An arginine sits on a helical face of a four-helix bundle copper-binding protein, surrounded by acidic side chains and more arginines. Its tip is charged, but its long stem offers a surface for greasy groups to lean on. The binder here is a nanobody aimed at that patch.

Target sequence: MLTSSGNAGIPATIRSWAMPSVFRHTSPGYHELVCAPHRPSCAPHHRMKEQYMHTVEQMLDTYPKDLGGIDRAKLTECIQACFECAQTCTACADACLSEDKVADLTQCIRANLDCADICTTTGSALSRHTGYDANVTRALLEACATACTSCGDSCEQHASMHEHCRICAEACRRCERACRELISSLT

Starting nanobody: QVQLQESGGGLVQAGGSLRLSCTYSGQTDRIRYMGWFRQAPGKERETVATIILKNGNTQYADAVKGRFTISRDNAKDTVYLEMNSLKPEDTAVYYCASGFISVRESDMENWGQGTQVTVSS

Computed backbone of the complex, before any changes:
């Protein structure tokens, strides 16, 4: 589910920084444990290197009611993609306002503002499960996918000139994919 | 599912030309970006050329600029790589790939089986 984590999208290959590996203060369950021979509960290496769960996933895991047959992975990805896209689009709109040739970016700015609003609303609604209304959820997802398509296309037109537009287009593509995949999984 | 089918590879002498083709099929609404990538023996796979299907914009690796041309025929669901002025250093397996998120190799989601290009000196 980890689409290249949307790292700043710098075209350079990684020049890794030596991860300050194991002496970071991880949660107790994240520690790199050396198994004592008599500890059958010794976490495997895998458990010691587990990533932090995103709070979206934590909130779904701790929800006090059965969430039904919804695809948890697609829901998680879609919520995360929506909020990332909302932040990225609002930042991109403002970055566009600060460009010397802002007049060439007015359509892109408008698309970014609309996409940010729609993605914020969609991510918020997807985070709620009380009184679930499938018709409202489907309509929001369809609007969000459409907005992400339009904004992605608009930002892509400027991506070679403005790195913030390239980054935003990628966030829009991730969110569009996530919305459409969640729609496809709804009963 | 997206399916990619490459053709056009082969043996050619230095200075020669080849044209590779990649036909895509299946869920084509999941394809926004395509590219050609290559892997020489003992080396990591690298980007050769990419194209945005909707607008035709292209990018090329420095090593192939001016010699290779990526193009599209959206009516035939096909992308091409015209390779001119071939050098022995161009010898590699060439892969077609498609993606939805970006032109970067790491974002490519579907890959062809590859076609061998061998340039003899």
């Amino acid at each position: 589910m980890l689409t290249s984590s949307g790292n700043a999208g710098i075209p350079a290959t990684i020049r890794s920084w030596a991860m300050p590996s194991v002496f970071r203060h991880t949660s107790p369950g994240y520690h790199e444990l050396v198994c004592a021979p008599h500890r059958p509960s010794c976490a495997p290496h895998h458990r010691m290197k587990e990533q932090y769960m995103h709070t979206v996933e934590q909130m779904l895991d701790t929800y006090p009611k059965d969430l039904g047959g919804i695809d948890r992975a697609k829901l998680t990805e879609c919520i995360q993609a929506c909020f990332e896209c909302a932040q990225t689009c609002t930042a991109c709109a403002d970055a566009c306002l600060s460009e010397d040739k802002v007049a060439d970016l007015t359509q892109c700015i408008r698309a970014n503002l609309d996409c940010a609003d729609i993605c914020t609303t969609t991510g918020s609604a997807l985070s709620r499960h009380t009184g679930y209304d499938a018709n409202v959820t489907r309509a929001l997802l369809e609007a969000c996918a459409t907005a992400c398509t339009s904004c992605g296309d608009s930002c892509e037109q400027h991506a070679s000139m403005h790195e913030h537009c390239r980054i935003c287009a990628e966030a829009c593509r991730r969110c569009e994919r996530a919305c459409r995949e969640l729609i496809s999984s709804l009963t | 599912q997206v399916q990619l089918q490459e053709s056009g590879g082969g043996l050619v002498q230095a200075g020669g030309s080849l044209r590779l083709s990649c036909t895509y099929s299946g869920q084509t609404d999941r394809i926004r970006y395509m590219g050609w990538f290559r892997q020489a023996p003992g080396k990591e796979r690298e980007t050769v050329a990419t194209i945005i299907l909707k607008n035709g914009n292209t990018q090329y690796a420095d090593a192939v600029k001016g010699r290779f041309t990526i193009s599209r025929d959206n009516a035939k669901d096909t992308v091409y790589l015209e390779m001119n002025s071939l050098k022995p250093e161009d010898t590699a397996v060439y892969y077609c790939a498609s993606g939805f998120i970006s032109v970067r190799e790491s974002d490519m989601e579907n890959w062809g089986q590859g076609t061998q290009v061998t340039v003899s000196s």

The arginine is the target's R173, and the site runs from T149 to E181. Nanobody positions are numbered straight along the chain, from 1 to 121. None of these binders has been made or assayed, so every structure and binding effect is a prediction. Each step alters the baseline, the best design so far.

The opening step is F100I/S102G, in the nanobody's CDR3 loop. F100 lies against the target's R173, E176 and R177, and S102 against E170. The predicted effect is strongly negative, with no reliable binding pose. Losing the flat ring may cost packing, while glycine may loosen the loop.

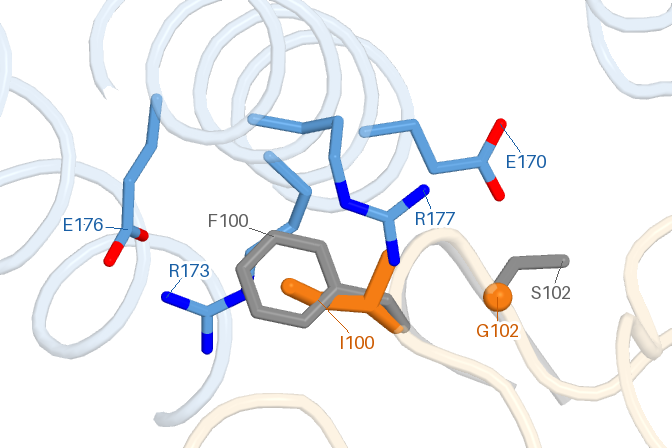
F100I/S102G laid onto the earlier pose near E170, R173, E176 and R177, with old side chains gray, new ones orange and target residues blue. Throughout, dashed lines are the polar contacts of just the one model drawn; only those that persist from model to model count as bonds in the text.

I52R/F100D puts charges in place of that same ring and of I52, a CDR2 residue resting on the target's E156. Here the predicted effect is negative. R52 forms a salt bridge with E156 and D100 with R177, but the ring's packing disappears, as does the bridge from the binder's R32 to D153. Matching charges apparently do not repay those losses.

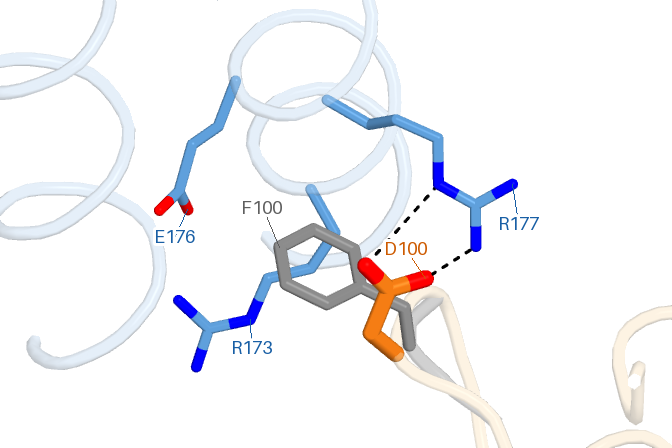
F100D beside the target's R173, E176 and R177.

Y33I/F100L replaces F100 along with CDR1's Y33, which leans on the target's E156 and hydrogen-bonds to it and to R173. The result is a large negative predicted effect, and no convincing pose emerges. Both replacements are greasy, but neither supplies a ring or a hydrogen-bonding side chain.

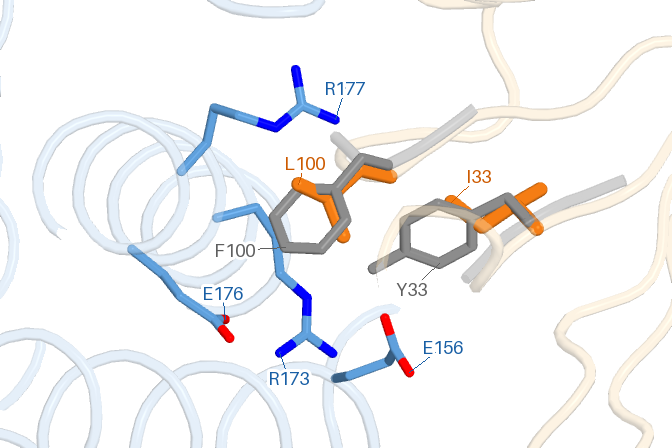
Y33I/F100L laid onto the earlier pose by the target's E156, R173, E176 and R177.

In N55R/S106T, the outgoing N55 of CDR2 only grazes the target's E156, and S106 of CDR3 has no lasting contact. The predicted effect is neutral, so the baseline stays. R55 reaches E156 and Q157 without evident benefit, and T106 remains off the target.

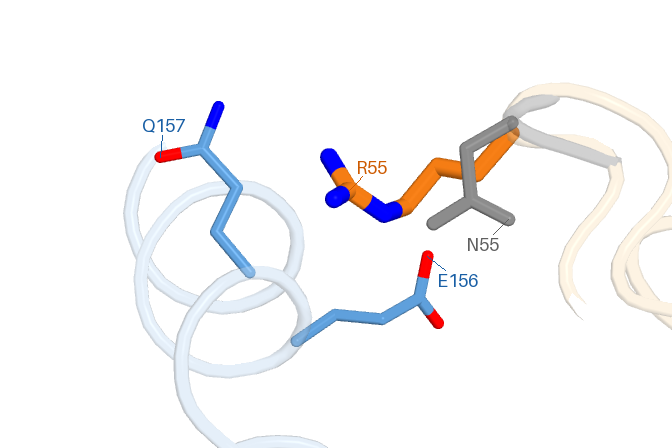
N55R near the target's E156 and Q157, with the old binder laid onto the new pose.

I52K/F100Y revisits the isoleucine against E156 and the ring across R173, E176 and R177. Its predicted effect is sharply negative. K52 trades packing for a salt bridge with E156, while Y100 still covers the arginines and hydrogen-bonds to E176. These contacts look reasonable and do not explain so large a drop.

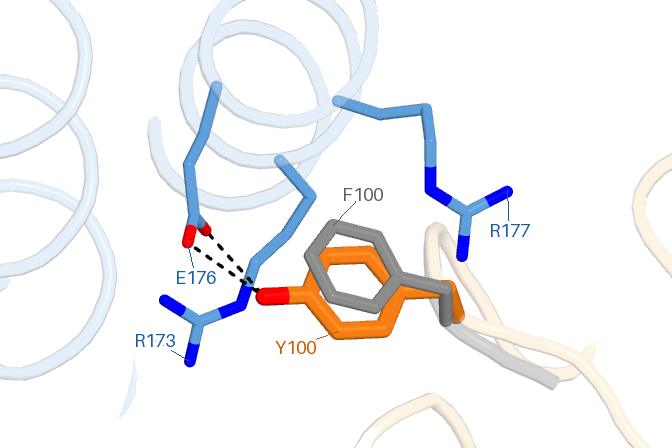
F100Y against the target's R173, E176 and R177.

Next comes R30W/I52F. CDR1's R30 bridges to the target's E181 but sits near the like-charged R177, and I52 rests on E156. The predicted effect is positive, and this becomes the baseline. W30 lies against R177 and R180, F52 spans D153 and E156, and Y33 now leans on R173, although R32 loses its bridge to D153. Relieving repulsion and adding broad rings probably both help, but their shares are unknown.

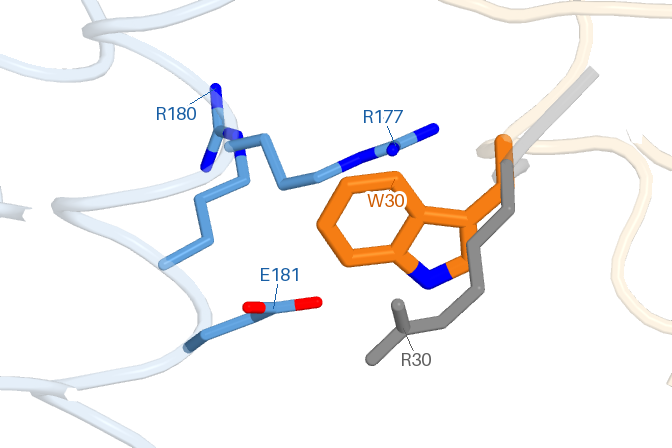
R30W among the target's R177, R180 and E181.

R32K/I101L makes conservative swaps. In CDR1, R32 bridges to the target's E176 and presses against R173; in CDR3, I101 now touches R173 and R177. The predicted effect is again positive, and both changes carry forward. K32 keeps the arginine's contacts, though it also approaches the positive R180. L101 extends to R174, and the binder's D29 gains a backbone hydrogen bond to R180. A closer fit along the helix is a plausible reason.

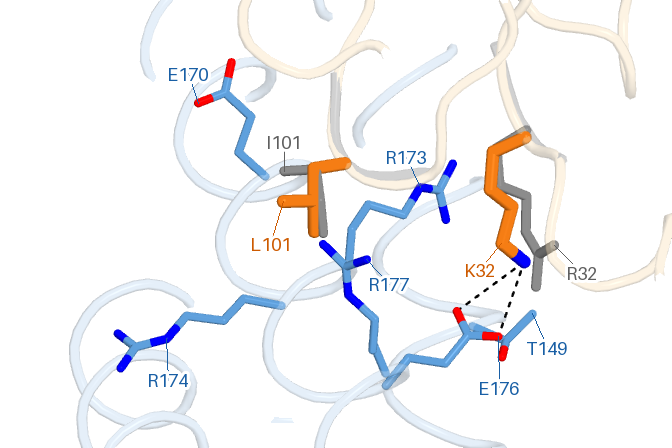
R32K/I101L with the target's E170, R173, R174, E176 and R177.

K32S/K54Q removes the lysine paired with the target's E176 and the CDR2 lysine paired with D153. This has a strongly negative predicted effect, leaving no trustworthy pose. Neutral side chains cannot form those salt bridges, which suggests that at least one of them matters.

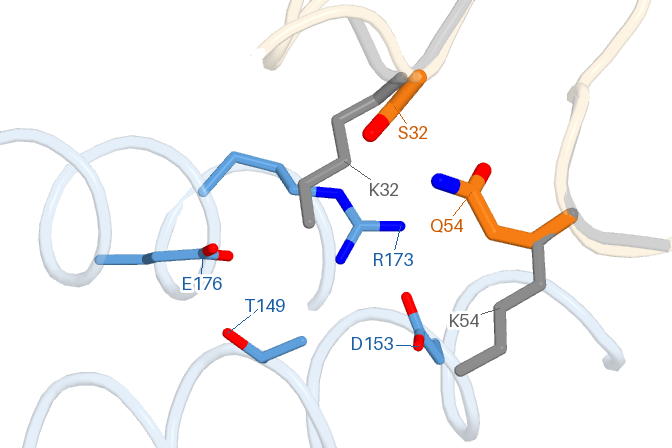
K32S/K54Q laid onto the earlier pose near the target's D153, R173 and E176.

The step L53I/N55R/E109D involves L53, which makes no steady contact, N55, now brushing the target's Q157, and CDR3's E109, which bridges to R177. Together their predicted effect is positive, so they join the baseline. R55 settles against Q157, I53 and D109 make no stable contact, and Y33 stops leaning on R173. The contacts offer little explanation, particularly since N55R appeared earlier in a neutral pair.

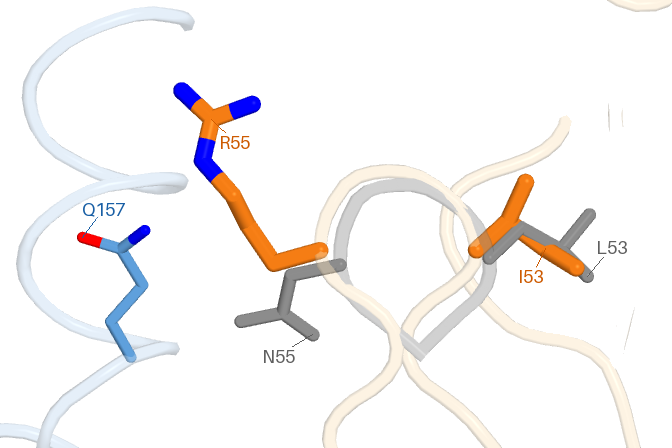
L53I/N55R with the target's Q157.

Y33G/L101F alters the tyrosine bonded to E156 and R173, and the leucine lying across R173, R174 and R177. The predicted effect is heavily negative, and the binder finds no dependable pose. Glycine erases the tyrosine's side-chain bonds, and phenylalanine may fit less well than leucine.

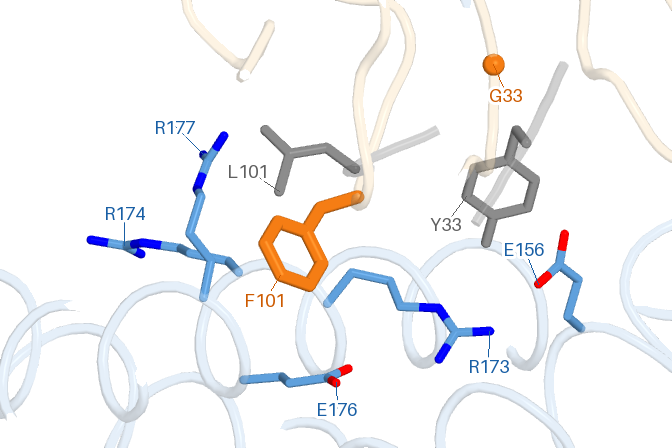
Y33G/L101F near the target's E156, R173, R174 and R177.

Y33D/F100G/R104N replaces both rings flanking the target's R173, plus CDR3's R104, which bridges to E170 close to the positive R166. A large negative predicted effect follows, again without a credible pose. Much packing surface goes at once, and D33 would probably bring negative charge up against E156.

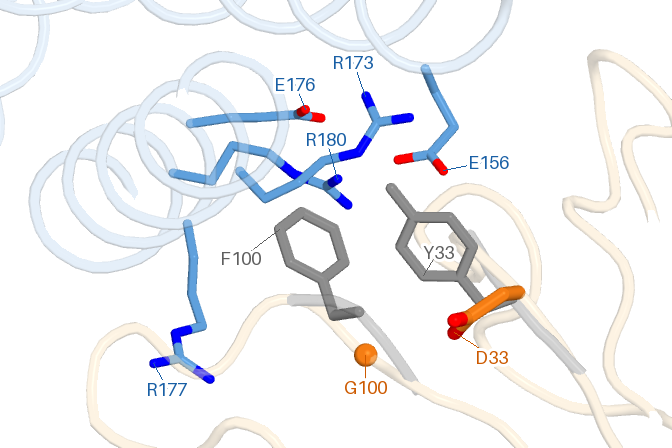
Y33D/F100G laid onto the earlier pose by the target's E156, R173, E176 and R177.

With W30Y/K54N/L101N, the residues in play are W30 on R177 and R180, K54 paired with D153, and L101 across the arginine stems. The predicted effect is strongly negative. Y30 and N101 only skim the target, N54 offers D153 a hydrogen bond instead of a salt bridge, and D29 loses its backbone bond to R180. The interface seems to loosen broadly, despite a new bridge from D109 to R177.

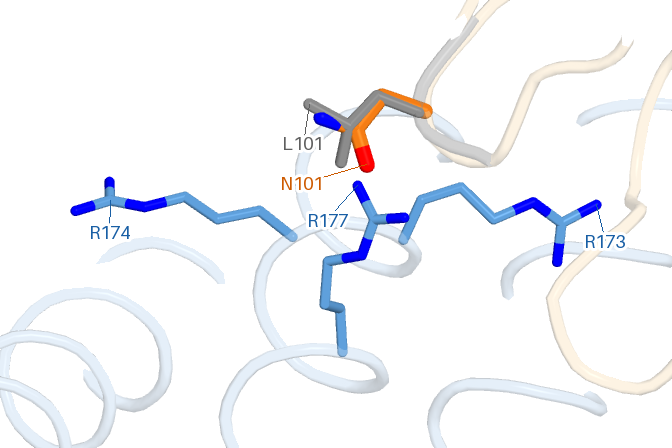
L101N beside the target's R173, R174 and R177.

Y33R/F100I/R104Y returns to the rings around R173 and the arginine paired with E170. For this step the predicted effect is steeply negative, and no pose is reliable. The new tyrosine cannot replace a salt bridge, and any of these changes could be responsible.

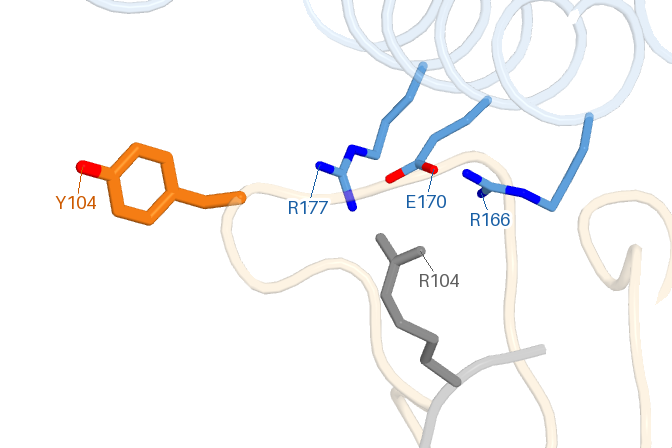
R104Y laid onto the earlier pose near the target's R166, E170 and R177.

F52I/D107Y restores the original isoleucine where F52 covers D153 and E156, and replaces CDR3's D107, which sits near the like-charged E170. The predicted effect is strongly negative. The pose shifts: I52 reaches only E156, Y107 hardly meets E170, and D29 loses its backbone bond to R180, while D109 bridges to R177. Any relief from repulsion seems outweighed by a poorer fit.

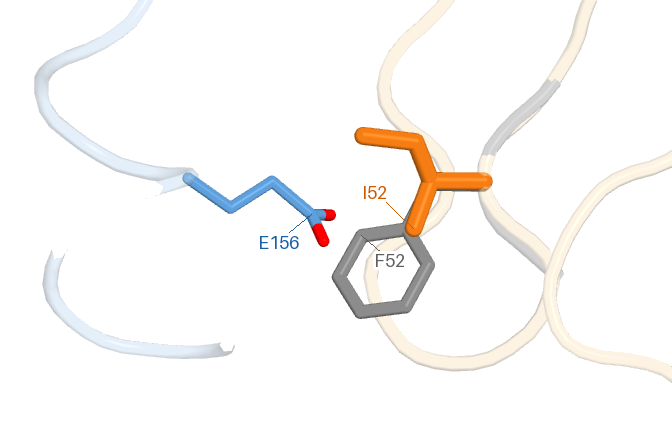
F52I by the target's E156, with the old binder laid onto the new pose.

In D29N/K32Y/F52L, D29 starts with a salt bridge and a backbone bond to R180, K32 with its bridge to E176, and F52 with its hold on D153 and E156. The predicted effect is negative by a wide margin, and the pose moves again. N29 lets go of the target, Y32 lies on R173 and hydrogen-bonds to E176, and L52 misses D153. D109's bridge to R177 evidently cannot compensate for the lost charge pairs and packing.

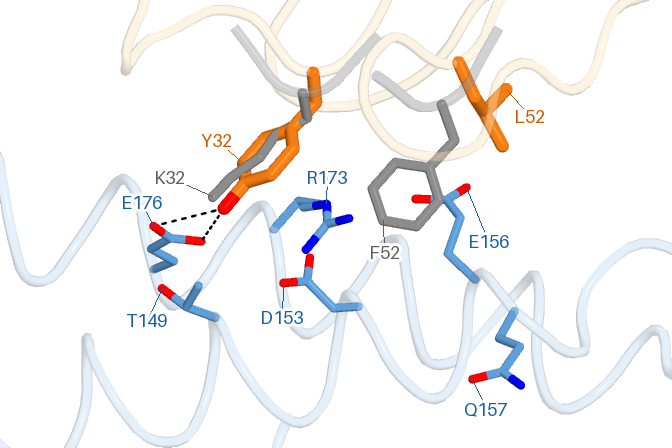
K32Y/F52L with the target's D153, E156, R173 and E176.

W30Y/D107S changes the tryptophan on R177 and R180 and the aspartate near E170. It has a negative predicted effect. Y30 makes no steady contact, S107 just brushes E170, and D29's backbone bond to R180 goes. As with the earlier W30Y variant, the smaller ring appears unable to hold this end of the site.

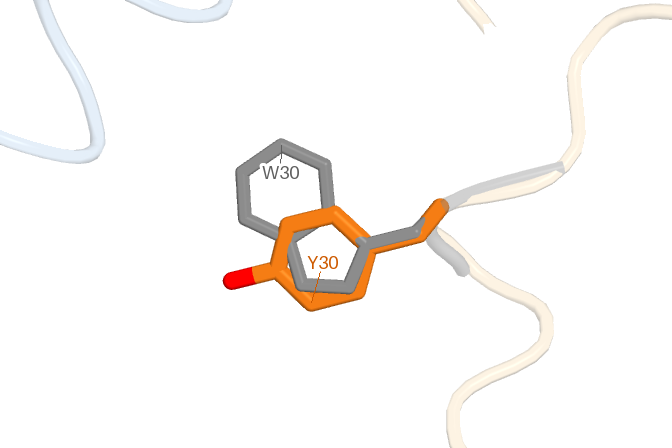
W30Y, with the old binder laid onto the new pose and no target residue near enough to draw.

Y33R/R55Y exchanges the tyrosine bonded to E156 and R173 and the arginine resting on Q157. The predicted effect comes out negative. R33 bridges to E156 but sits near the like-charged R173. Y55 lies against D153 and Q157, the binder's N57 bonds to E156's backbone, and F52 loses D153. A neutral hydroxyl may suit position 33 because it can serve neighbors of opposite charge.

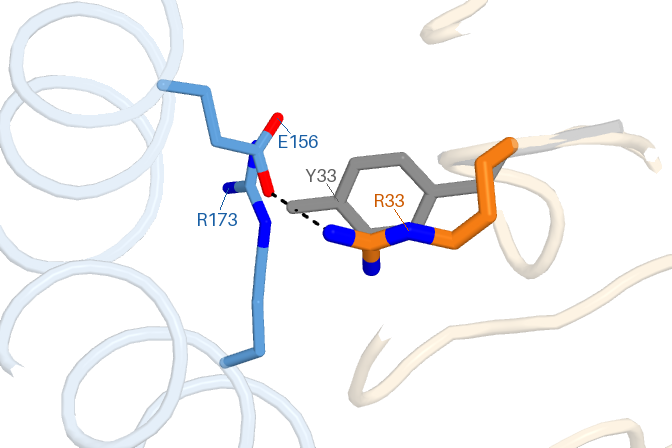
Y33R with the target's E156 and R173.

K32R/L101Y replaces the lysine bridging to E176 and the leucine across R173, R174 and R177. Its predicted effect is strongly negative. Both new residues keep the same partners, though D29 loses its backbone bond to R180. Extra bulk may disturb the fit, but the contacts alone do not account for the size of the drop.

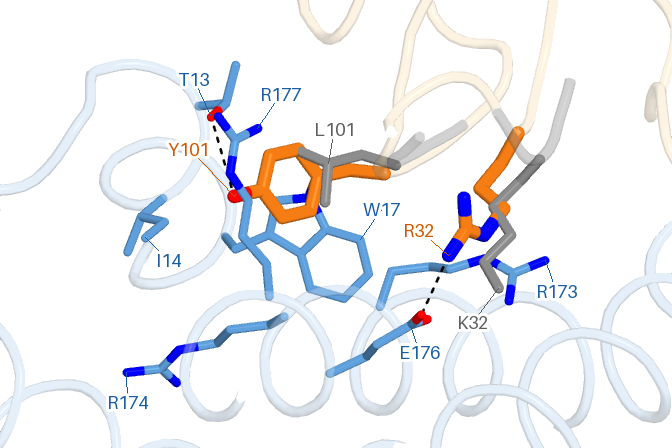
K32R/L101Y by the target's R173, R174, E176 and R177, with its T13, I14 and W17 also drawn.

The best design overall carries R30W/R32K/I52F/L53I/N55R/I101L/E109D. Its modelled interface is confident, and its predicted binding is far better than that of the start.

Final nanobody: QVQLQESGGGLVQAGGSLRLSCTYSGQTDWIKYMGWFRQAPGKERETVATIFIKRGNTQYADAVKGRFTISRDNAKDTVYLEMNSLKPEDTAVYYCASGFLSVRESDMDNWGQGTQVTVSS

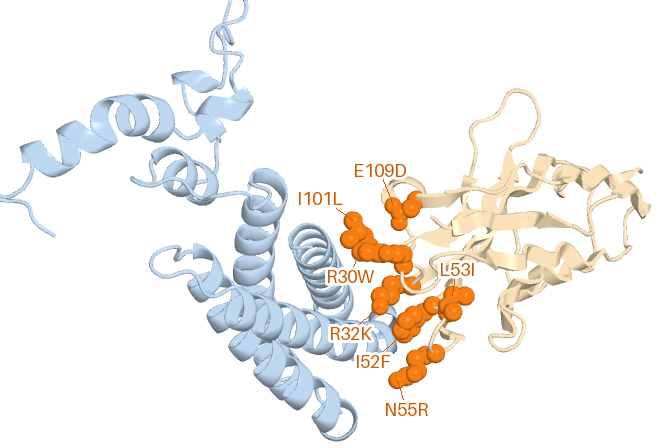
The final complex, with the target pale blue, the binder pale orange and side chains that differ from the start as orange spheres.

Because changes always came in groups, preferences at individual positions remain inferences. The predictions favor covering the target's arginines with well-fitted hydrophobic side chains: tryptophan at binder position 30 against R177 and R180, phenylalanine at 100 across R173, E176 and R177, and leucine at 101 along R173, R174 and R177. Toward the acidic side, they favor phenylalanine at 52 over D153 and E156, and tyrosine at 33 bonding to both E156 and R173.

Around that packing, the favored design pairs K32 with the target's E176, K54 with D153, R104 with E170 and D29 with R180. The predictions argue against replacing the rings at 33 and 100, shrinking those at 30 and 52, putting an aromatic or polar residue at 101, or giving up packing for an extra salt bridge, however inviting this charged surface makes that look.